# Mutations in an antibody Fv against a Bacteroides DUF6965 domain-containing protein

Target, DUF6965 domain-containing protein: MAQHTYDEESVQELLGWAKKMLETKNYPTEKYQVNACTSIIDGKLYLESLISMISKNWENPTFHPTIEQLWEYREKWEGQKE

Starting Fv, with heavy (H:) and light (L:) chains each numbered sequentially: VH: QVQLQESGPGLVKPSETLSLTCTVSGFSIRFNDWHWVRQAPGKGLEWLGVIYPFGYTEYNTPFTSRLTISVDTSKNQFSLKLSSVTAADTAVYYCARQDTVAFDHWGQGTLVTVSS VL: EIVLTQSPDFQSVTPKEKVTITCRASQSVRSYLHWYQQKPDQSPKLLIKHASTLESGIPSRFSGSGSGTDFTLTINSLEAEDAATYYCQQSYKYPFTFGQGTKLEIK

In silico complex, binder last:
Amino acid sequence: MAQHTYDEESVQELLGWAKKMLETKNYPTEKYQVNACTSIIDGKLYLESLISMISKNWENPTFHPTIEQLWEYREKWEGQKE
Amino acid sequence: QVQLQESGPGLVKPSETLSLTCTVSGFSIRFNDWHWVRQAPGKGLEWLGVIYPFGYTEYNTPFTSRLTISVDTSKNQFSLKLSSVTAADTAVYYCARQDTVAFDHWGQGTLVTVSS
Amino acid sequence: EIVLTQSPDFQSVTPKEKVTITCRASQSVRSYLHWYQQKPDQSPKLLIKHASTLESGIPSRFSGSGSGTDFTLTINSLEAEDAATYYCQQSYKYPFTFGQGTKLEIK
Repeated sequence: MAQHTYDEESVQELLGWAKKMLETKNYPTEKYQVNACTSIIDGKLYLESLISMISKNWENPTFHPTIEQLWEYREKWEGQKE
Repeated sequence: QVQLQESGPGLVKPSETLSLTCTVSGFSIRFNDWHWVRQAPGKGLEWLGVIYPFGYTEYNTPFTSRLTISVDTSKNQFSLKLSSVTAADTAVYYCARQDTVAFDHWGQGTLVTVSS
Repeated sequence: EIVLTQSPDFQSVTPKEKVTITCRASQSVRSYLHWYQQKPDQSPKLLIKHASTLESGIPSRFSGSGSGTDFTLTINSLEAEDAATYYCQQSYKYPFTFGQGTKLEIK
């Protein structure tokens, strides 16, 4: 269940966090293979994609799940400081 | 190049479950939202639902009790199950990728006929 | 649910003429309105996204305009290969919806 608001202030704070993670290179990189092809999932591409979509479309309510995905990413990152 | 391809049985009996899989190649399914759309013969396009890479789904209102969309990121696939089908479910079924706001890639479509 | 109503349902058109297709939404979709072309026995093809942005690889004779509730697809000089059915689609609210379609034929 989402506990977050989708107003401009809350969204900009979340985007600010994500941009800072990109600037400081605090993101993982993983590599996997699908259908005999090698694909790379890395946190840089993931964050860049989410930032781009959210910053352009946050007022569209069909992007609320996308915003929640970034919130969940942040919560997992901060919870994994072990 | 990104390609989507639907697969599954083309004939389904009434009251049974229609099951389709969309295989995505040339692109990782984890980066976009994925949709199912259908088109009854001679009719317009009907949006069925969406799945996000993390598992969130939205379904068109008439289908909320019968439709399940799922994703298997390890196989780069997403799937549709529609239960309790009738002749009204006969259609060409398309999978599609949402690129930011619009459906930029579509599968070729697969006809599913519901008949005894 | 947001209903998209296209006009006309059908149009027979002479090559090289200008064609205009409209899409009216029952409530504002801001600019989250997209246009697709579908030829017989083919998948839909994206033409215009976000009201007015031409998709890569689409001929410049296609253009889109509008915002809110009233949108227009324009084909500025019709080619024979443009005979198809055209659909508008909104992505502002779930469920996503399509217009009923506009069929273009060549005279």

All structures and binding outcomes here were computed, and none was measured in an assay.

## H:G26L

H:Gly26 in CDR-H1, which had no stable target contact, was changed to leucine. On this prediction, the mutation made binding essentially no different, and the starting design remained the parent. The leucine grazed target Asn35 and Cys37, and H:Val24 gained a backbone hydrogen bond to Asn35. These contacts were probably too peripheral to matter.

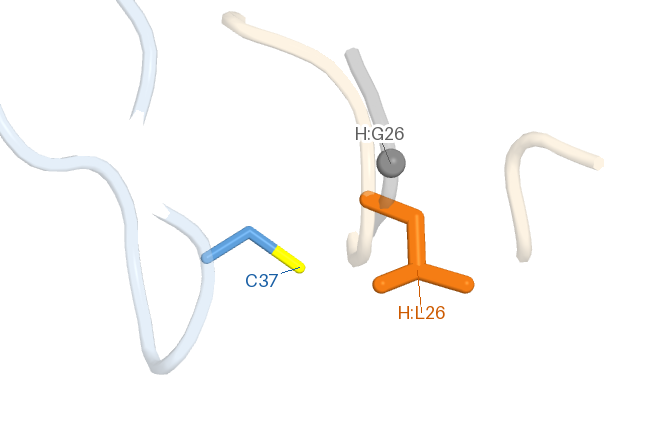
H:G26L near target Cys37, with the old residue in gray, the new one in orange and the target in blue. These views use one predicted model apiece and draw its polar contacts as dashes; the text counts only contacts that most of the models share.

## H:V101I

H:Val101 in CDR-H3, which lightly touched target Asn57 and Phe63, became isoleucine. The change was predicted to destabilize binding and was dropped. The variant could not be placed reliably on the target, so crowding by the extra carbon was only a possible explanation.

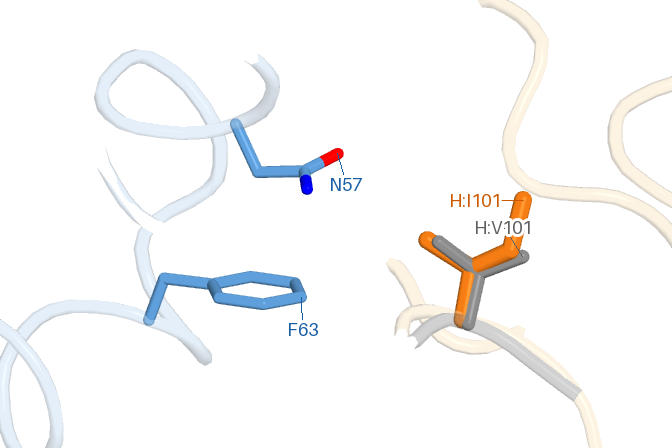
H:V101I with target Asn57 and Phe63.

## H:F54N

Asparagine replaced H:Phe54, a CDR-H2 residue lying against target Pro65 and Gln69. With this mutation, the design was expected to outbind the parent, and it became the new parent. H:Asn54 kept only the Gln69 contact, and H:Phe31 lost its packing against target Ile41. A small amide may have suited the polar surface around Gln69 better than a phenyl ring.

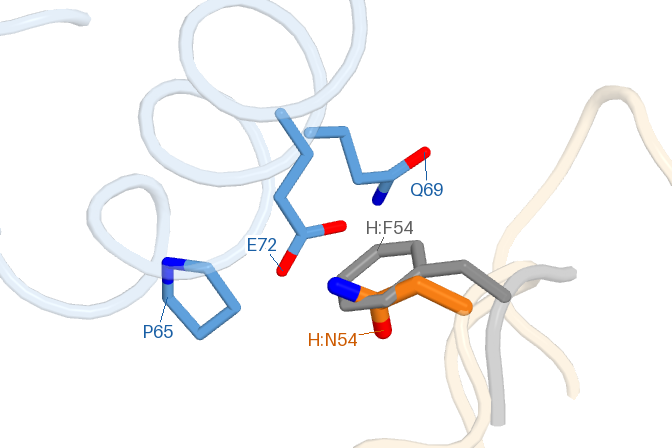
H:F54N with target Pro65, Gln69 and Glu72.

## L:F96T

L:Phe96 in CDR-L3, which rested on target Thr62, was mutated to threonine. Computed binding showed a loss relative to the parent. The threonine held no lasting contact, although H:Phe31 regained target Ile41. The shorter side chain probably could not reach Thr62, and the phenylalanine was kept.

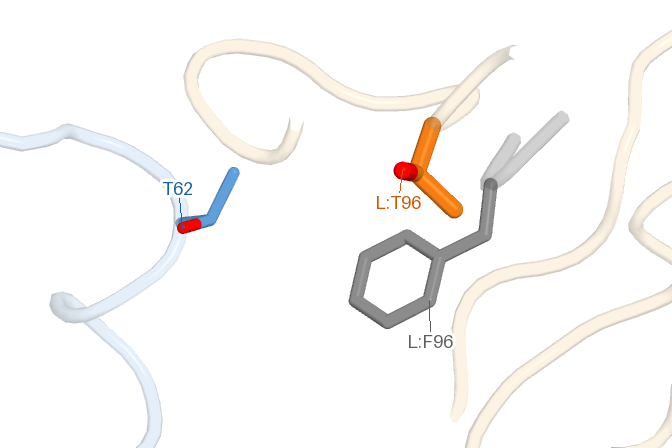
L:F96T with target Thr62.

## H:Y52Q

Glutamine replaced H:Tyr52 in CDR-H2, which hydrogen-bonded to the backbone of target Thr62 and packed against Pro65. In the prediction, this made binding much weaker, and the parent was retained. No reliable binding geometry emerged. Glutamine can form hydrogen bonds, but it lacks a ring to lay against proline, which may have been the greater loss.

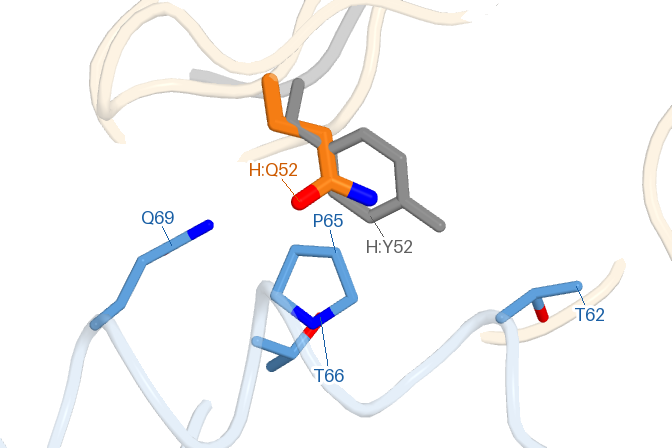
H:Y52Q with target Thr62, Pro65, Thr66 and Gln69.

## L:Y32T

L:Tyr32 in CDR-L1, which hydrogen-bonded to target Asn57 and lay against Asn60, became threonine. The computed verdict was strongly destabilizing, so the tyrosine stayed. The variant's placement was uncertain, but threonine was probably too short to preserve either interaction.

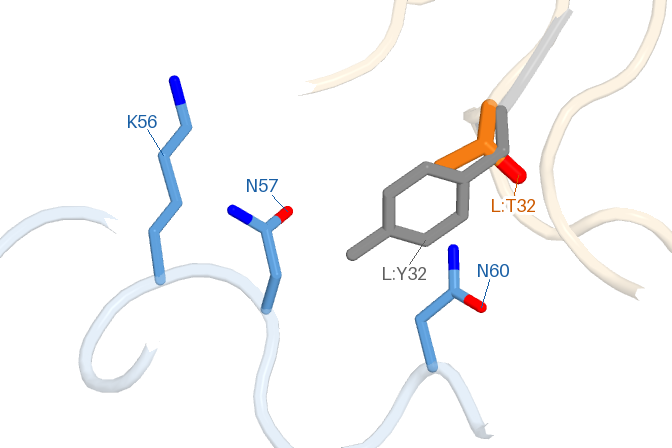
L:Y32T, superimposed on the parent's pose, with target Lys56, Asn57 and Asn60.

## H:Q98W

H:Gln98 in CDR-H3, in marginal contact with target Phe63, was changed to tryptophan. A design carrying this mutation was expected to fall far short of the parent, and it was discarded. The complex could not be modelled with confidence. The bulky indole may have lacked room near Phe63 or disturbed the antibody's own loop.

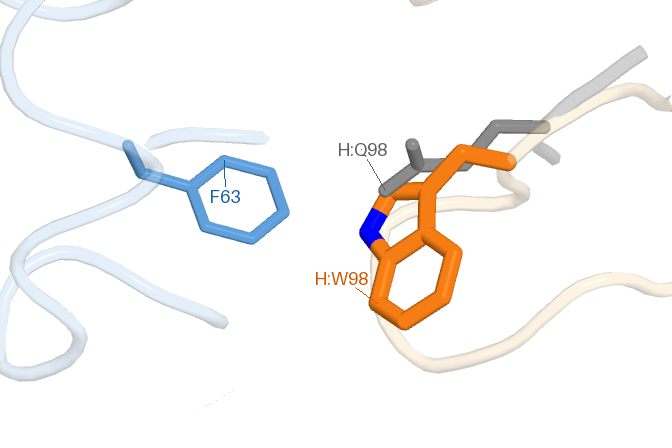
H:Q98W with target Phe63.

## H:P53N

Asparagine replaced H:Pro53 in CDR-H2, which brushed target Gln69. The predicted result was a loss of binding relative to the parent, and proline was kept. H:Asn53 nevertheless hydrogen-bonded to Gln69, and H:Phe31 regained target Ile41, so the contacts did not explain the loss. Proline's restricted backbone may have helped to shape the loop.

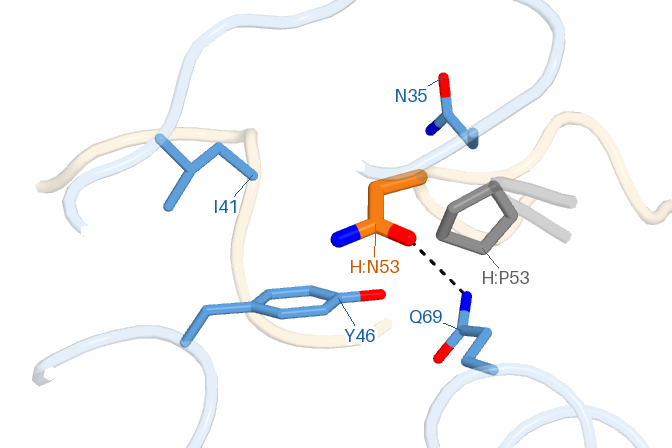
H:P53N with target Asn35, Ile41, Tyr46 and Gln69.

## H:F31V and H:P53S

This design put valine at H:Phe31 in CDR-H1, which packed against target Leu45 and Tyr46, and serine at H:Pro53, which grazed target Gln69. As modelled, the pair left binding about the same, and neither mutation was carried forward. H:Val31 contacted target Ile41 instead, while Gln69 gained a hydrogen bond with H:Ser53 and packing from H:Tyr52. These gains may have offset the lost aromatic contacts, but the two effects could not be separated.

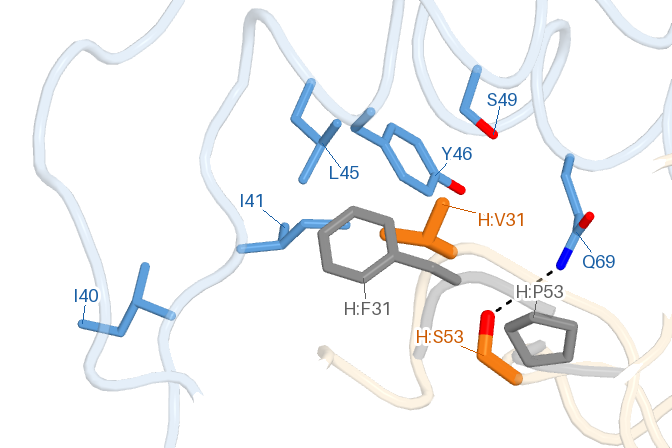
H:F31V and H:P53S with target Ile40, Ile41, Leu45, Tyr46, Ser49 and Gln69.

## H:Y52F

This mutation removed the hydroxyl of H:Tyr52, the residue that hydrogen-bonded to the target Thr62 backbone and covered Pro65. It was predicted to stabilize binding and joined H:F54N in the parent. H:Phe52 lost the hydrogen bond but stayed against Pro65. Taken with H:Y52Q, this suggested that the ring was the useful part, and that the hydroxyl's bond may not have repaid the cost of removing it from water.

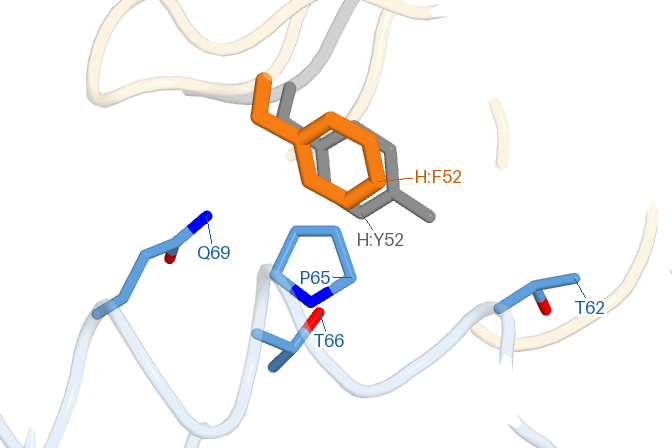
H:Y52F with target Thr62, Pro65, Thr66 and Gln69.

## H:F31L and H:Y56L

Leucines replaced H:Phe31, which now contacted target Ile41 and Tyr46, and H:Tyr56 in CDR-H2, which contacted target Pro65. With both included, the design was expected to underperform the parent and was set aside. H:Leu31 kept Tyr46 and H:Arg30 picked up Ile41, but H:Leu56 made no consistent contact. Reduced packing on Pro65 was a plausible cause, although neither mutation was tested alone.

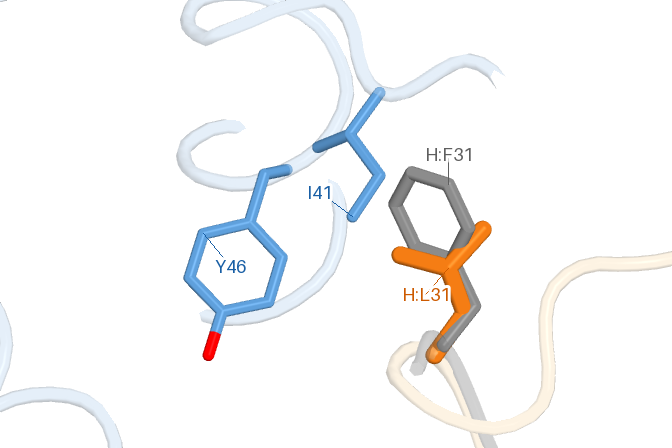
H:F31L with target Ile41 and Tyr46.

## H:Y56M

H:Tyr56, packed against target Pro65, was next changed on its own to methionine. Modelled binding showed a loss relative to the parent, so tyrosine was retained. Like leucine, methionine failed to engage the target steadily. Hydrophobicity alone seemed insufficient here, probably because a flat aromatic face fitted the proline ring better.

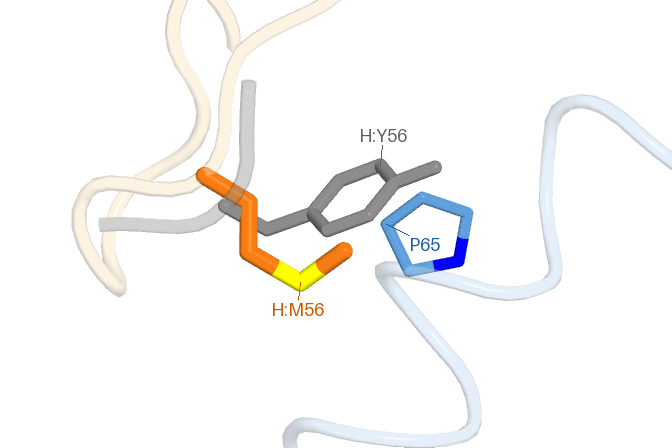
H:Y56M with target Pro65.

## H:F52P and L:Y92T

Proline replaced H:Phe52, which lay on target Pro65, and threonine replaced L:Tyr92 in CDR-L3, which lay on target Asn60 and Pro61. On this prediction, the pair made binding far weaker, and both were dropped. No dependable pose was obtained. Each mutation removed a ring from a target proline, and H:Pro52 may also have distorted CDR-H2, so the loss could not be assigned to either one.

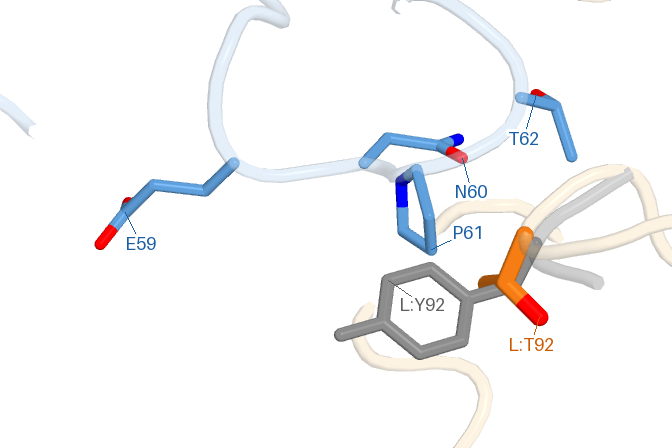
L:Y92T, superimposed on the parent's pose, with target Glu59, Asn60, Pro61 and Thr62.

## H:P53L

H:Pro53, which in this parent packed against target Gln69, became leucine. The change was computed to be strongly destabilizing for binding and was not kept. H:Leu53 still contacted Gln69, but H:Tyr56 lost target Pro65. As with asparagine, a larger side chain on a freer backbone may have unsettled the loop; the smaller serine had been tolerated, though only tested alongside H:F31V.

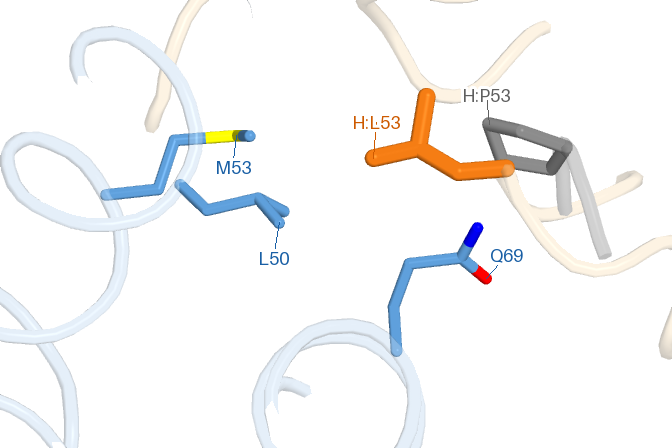
H:P53L with target Leu50, Met53 and Gln69.

## H:R30N and H:D33M

In CDR-H1, asparagine replaced H:Arg30, which grazed target Tyr32, and methionine replaced H:Asp33, which grazed target Thr66. With both mutations, the design was expected to outbind the parent by a wide margin, and it became the new parent. The pose shifted, with H:Asn30 settling against target Ile41 and H:Met33 against target Met53 and Phe63. Exchanging two poorly engaged charges for neutral side chains on hydrophobic surface probably helped, but their separate contributions were unknown.

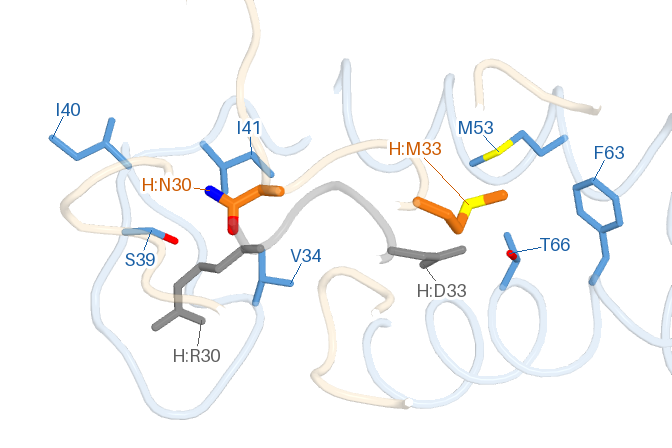
H:R30N and H:D33M with target residues including Ile41, Met53, Phe63 and Thr66.

## Final design and target preferences

The best design carried H:R30N, H:D33M, H:Y52F and H:F54N. It was predicted to bind far better than the starting Fv, through a confidently modelled interface.

Final Fv: VH: QVQLQESGPGLVKPSETLSLTCTVSGFSINFNMWHWVRQAPGKGLEWLGVIFPNGYTEYNTPFTSRLTISVDTSKNQFSLKLSSVTAADTAVYYCARQDTVAFDHWGQGTLVTVSS VL: EIVLTQSPDFQSVTPKEKVTITCRASQSVRSYLHWYQQKPDQSPKLLIKHASTLESGIPSRFSGSGSGTDFTLTINSLEAEDAATYYCQQSYKYPFTFGQGTKLEIK

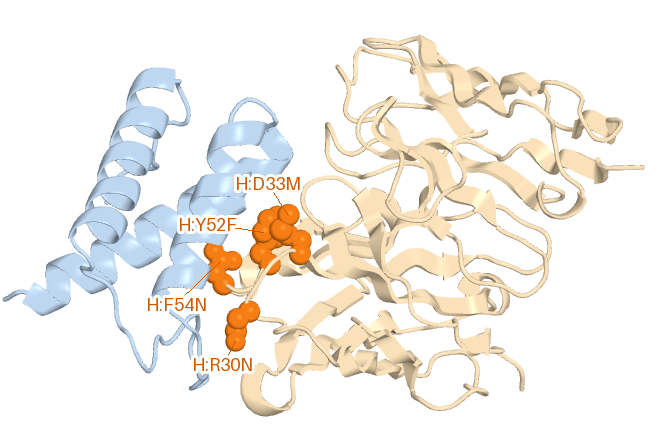
The final complex, with the target in pale blue, the binder in pale orange and the side chains that differ from the start as orange spheres.

The predictions favored aromatic side chains along the target's Asn57 to Pro65 stretch: H:Phe52 and H:Tyr56 on Pro65, L:Phe96 on Thr62, and L:Tyr32 on Asn57 and Asn60. L:Tyr92 covered target Asn60 and Pro61 but was never changed alone. Also present, though untested, were a salt bridge from L:Arg30 to target Glu59 and hydrogen bonds from L:Ser91 and L:Tyr94 to target Thr62.

Around this core, they favored proline at H:53 and a small polar residue at H:54, where asparagine hydrogen-bonded to target Glu72 in the final model. In CDR-H1, they favored the neutral pair H:Asn30 and H:Met33 against target Ile41, Met53 and Phe63, with H:Phe31 resting on target Leu45, Tyr46 and Ser49. They disfavored non-aromatic replacements for the core rings, added bulk at H:98 or H:101, and asparagine or leucine at H:53.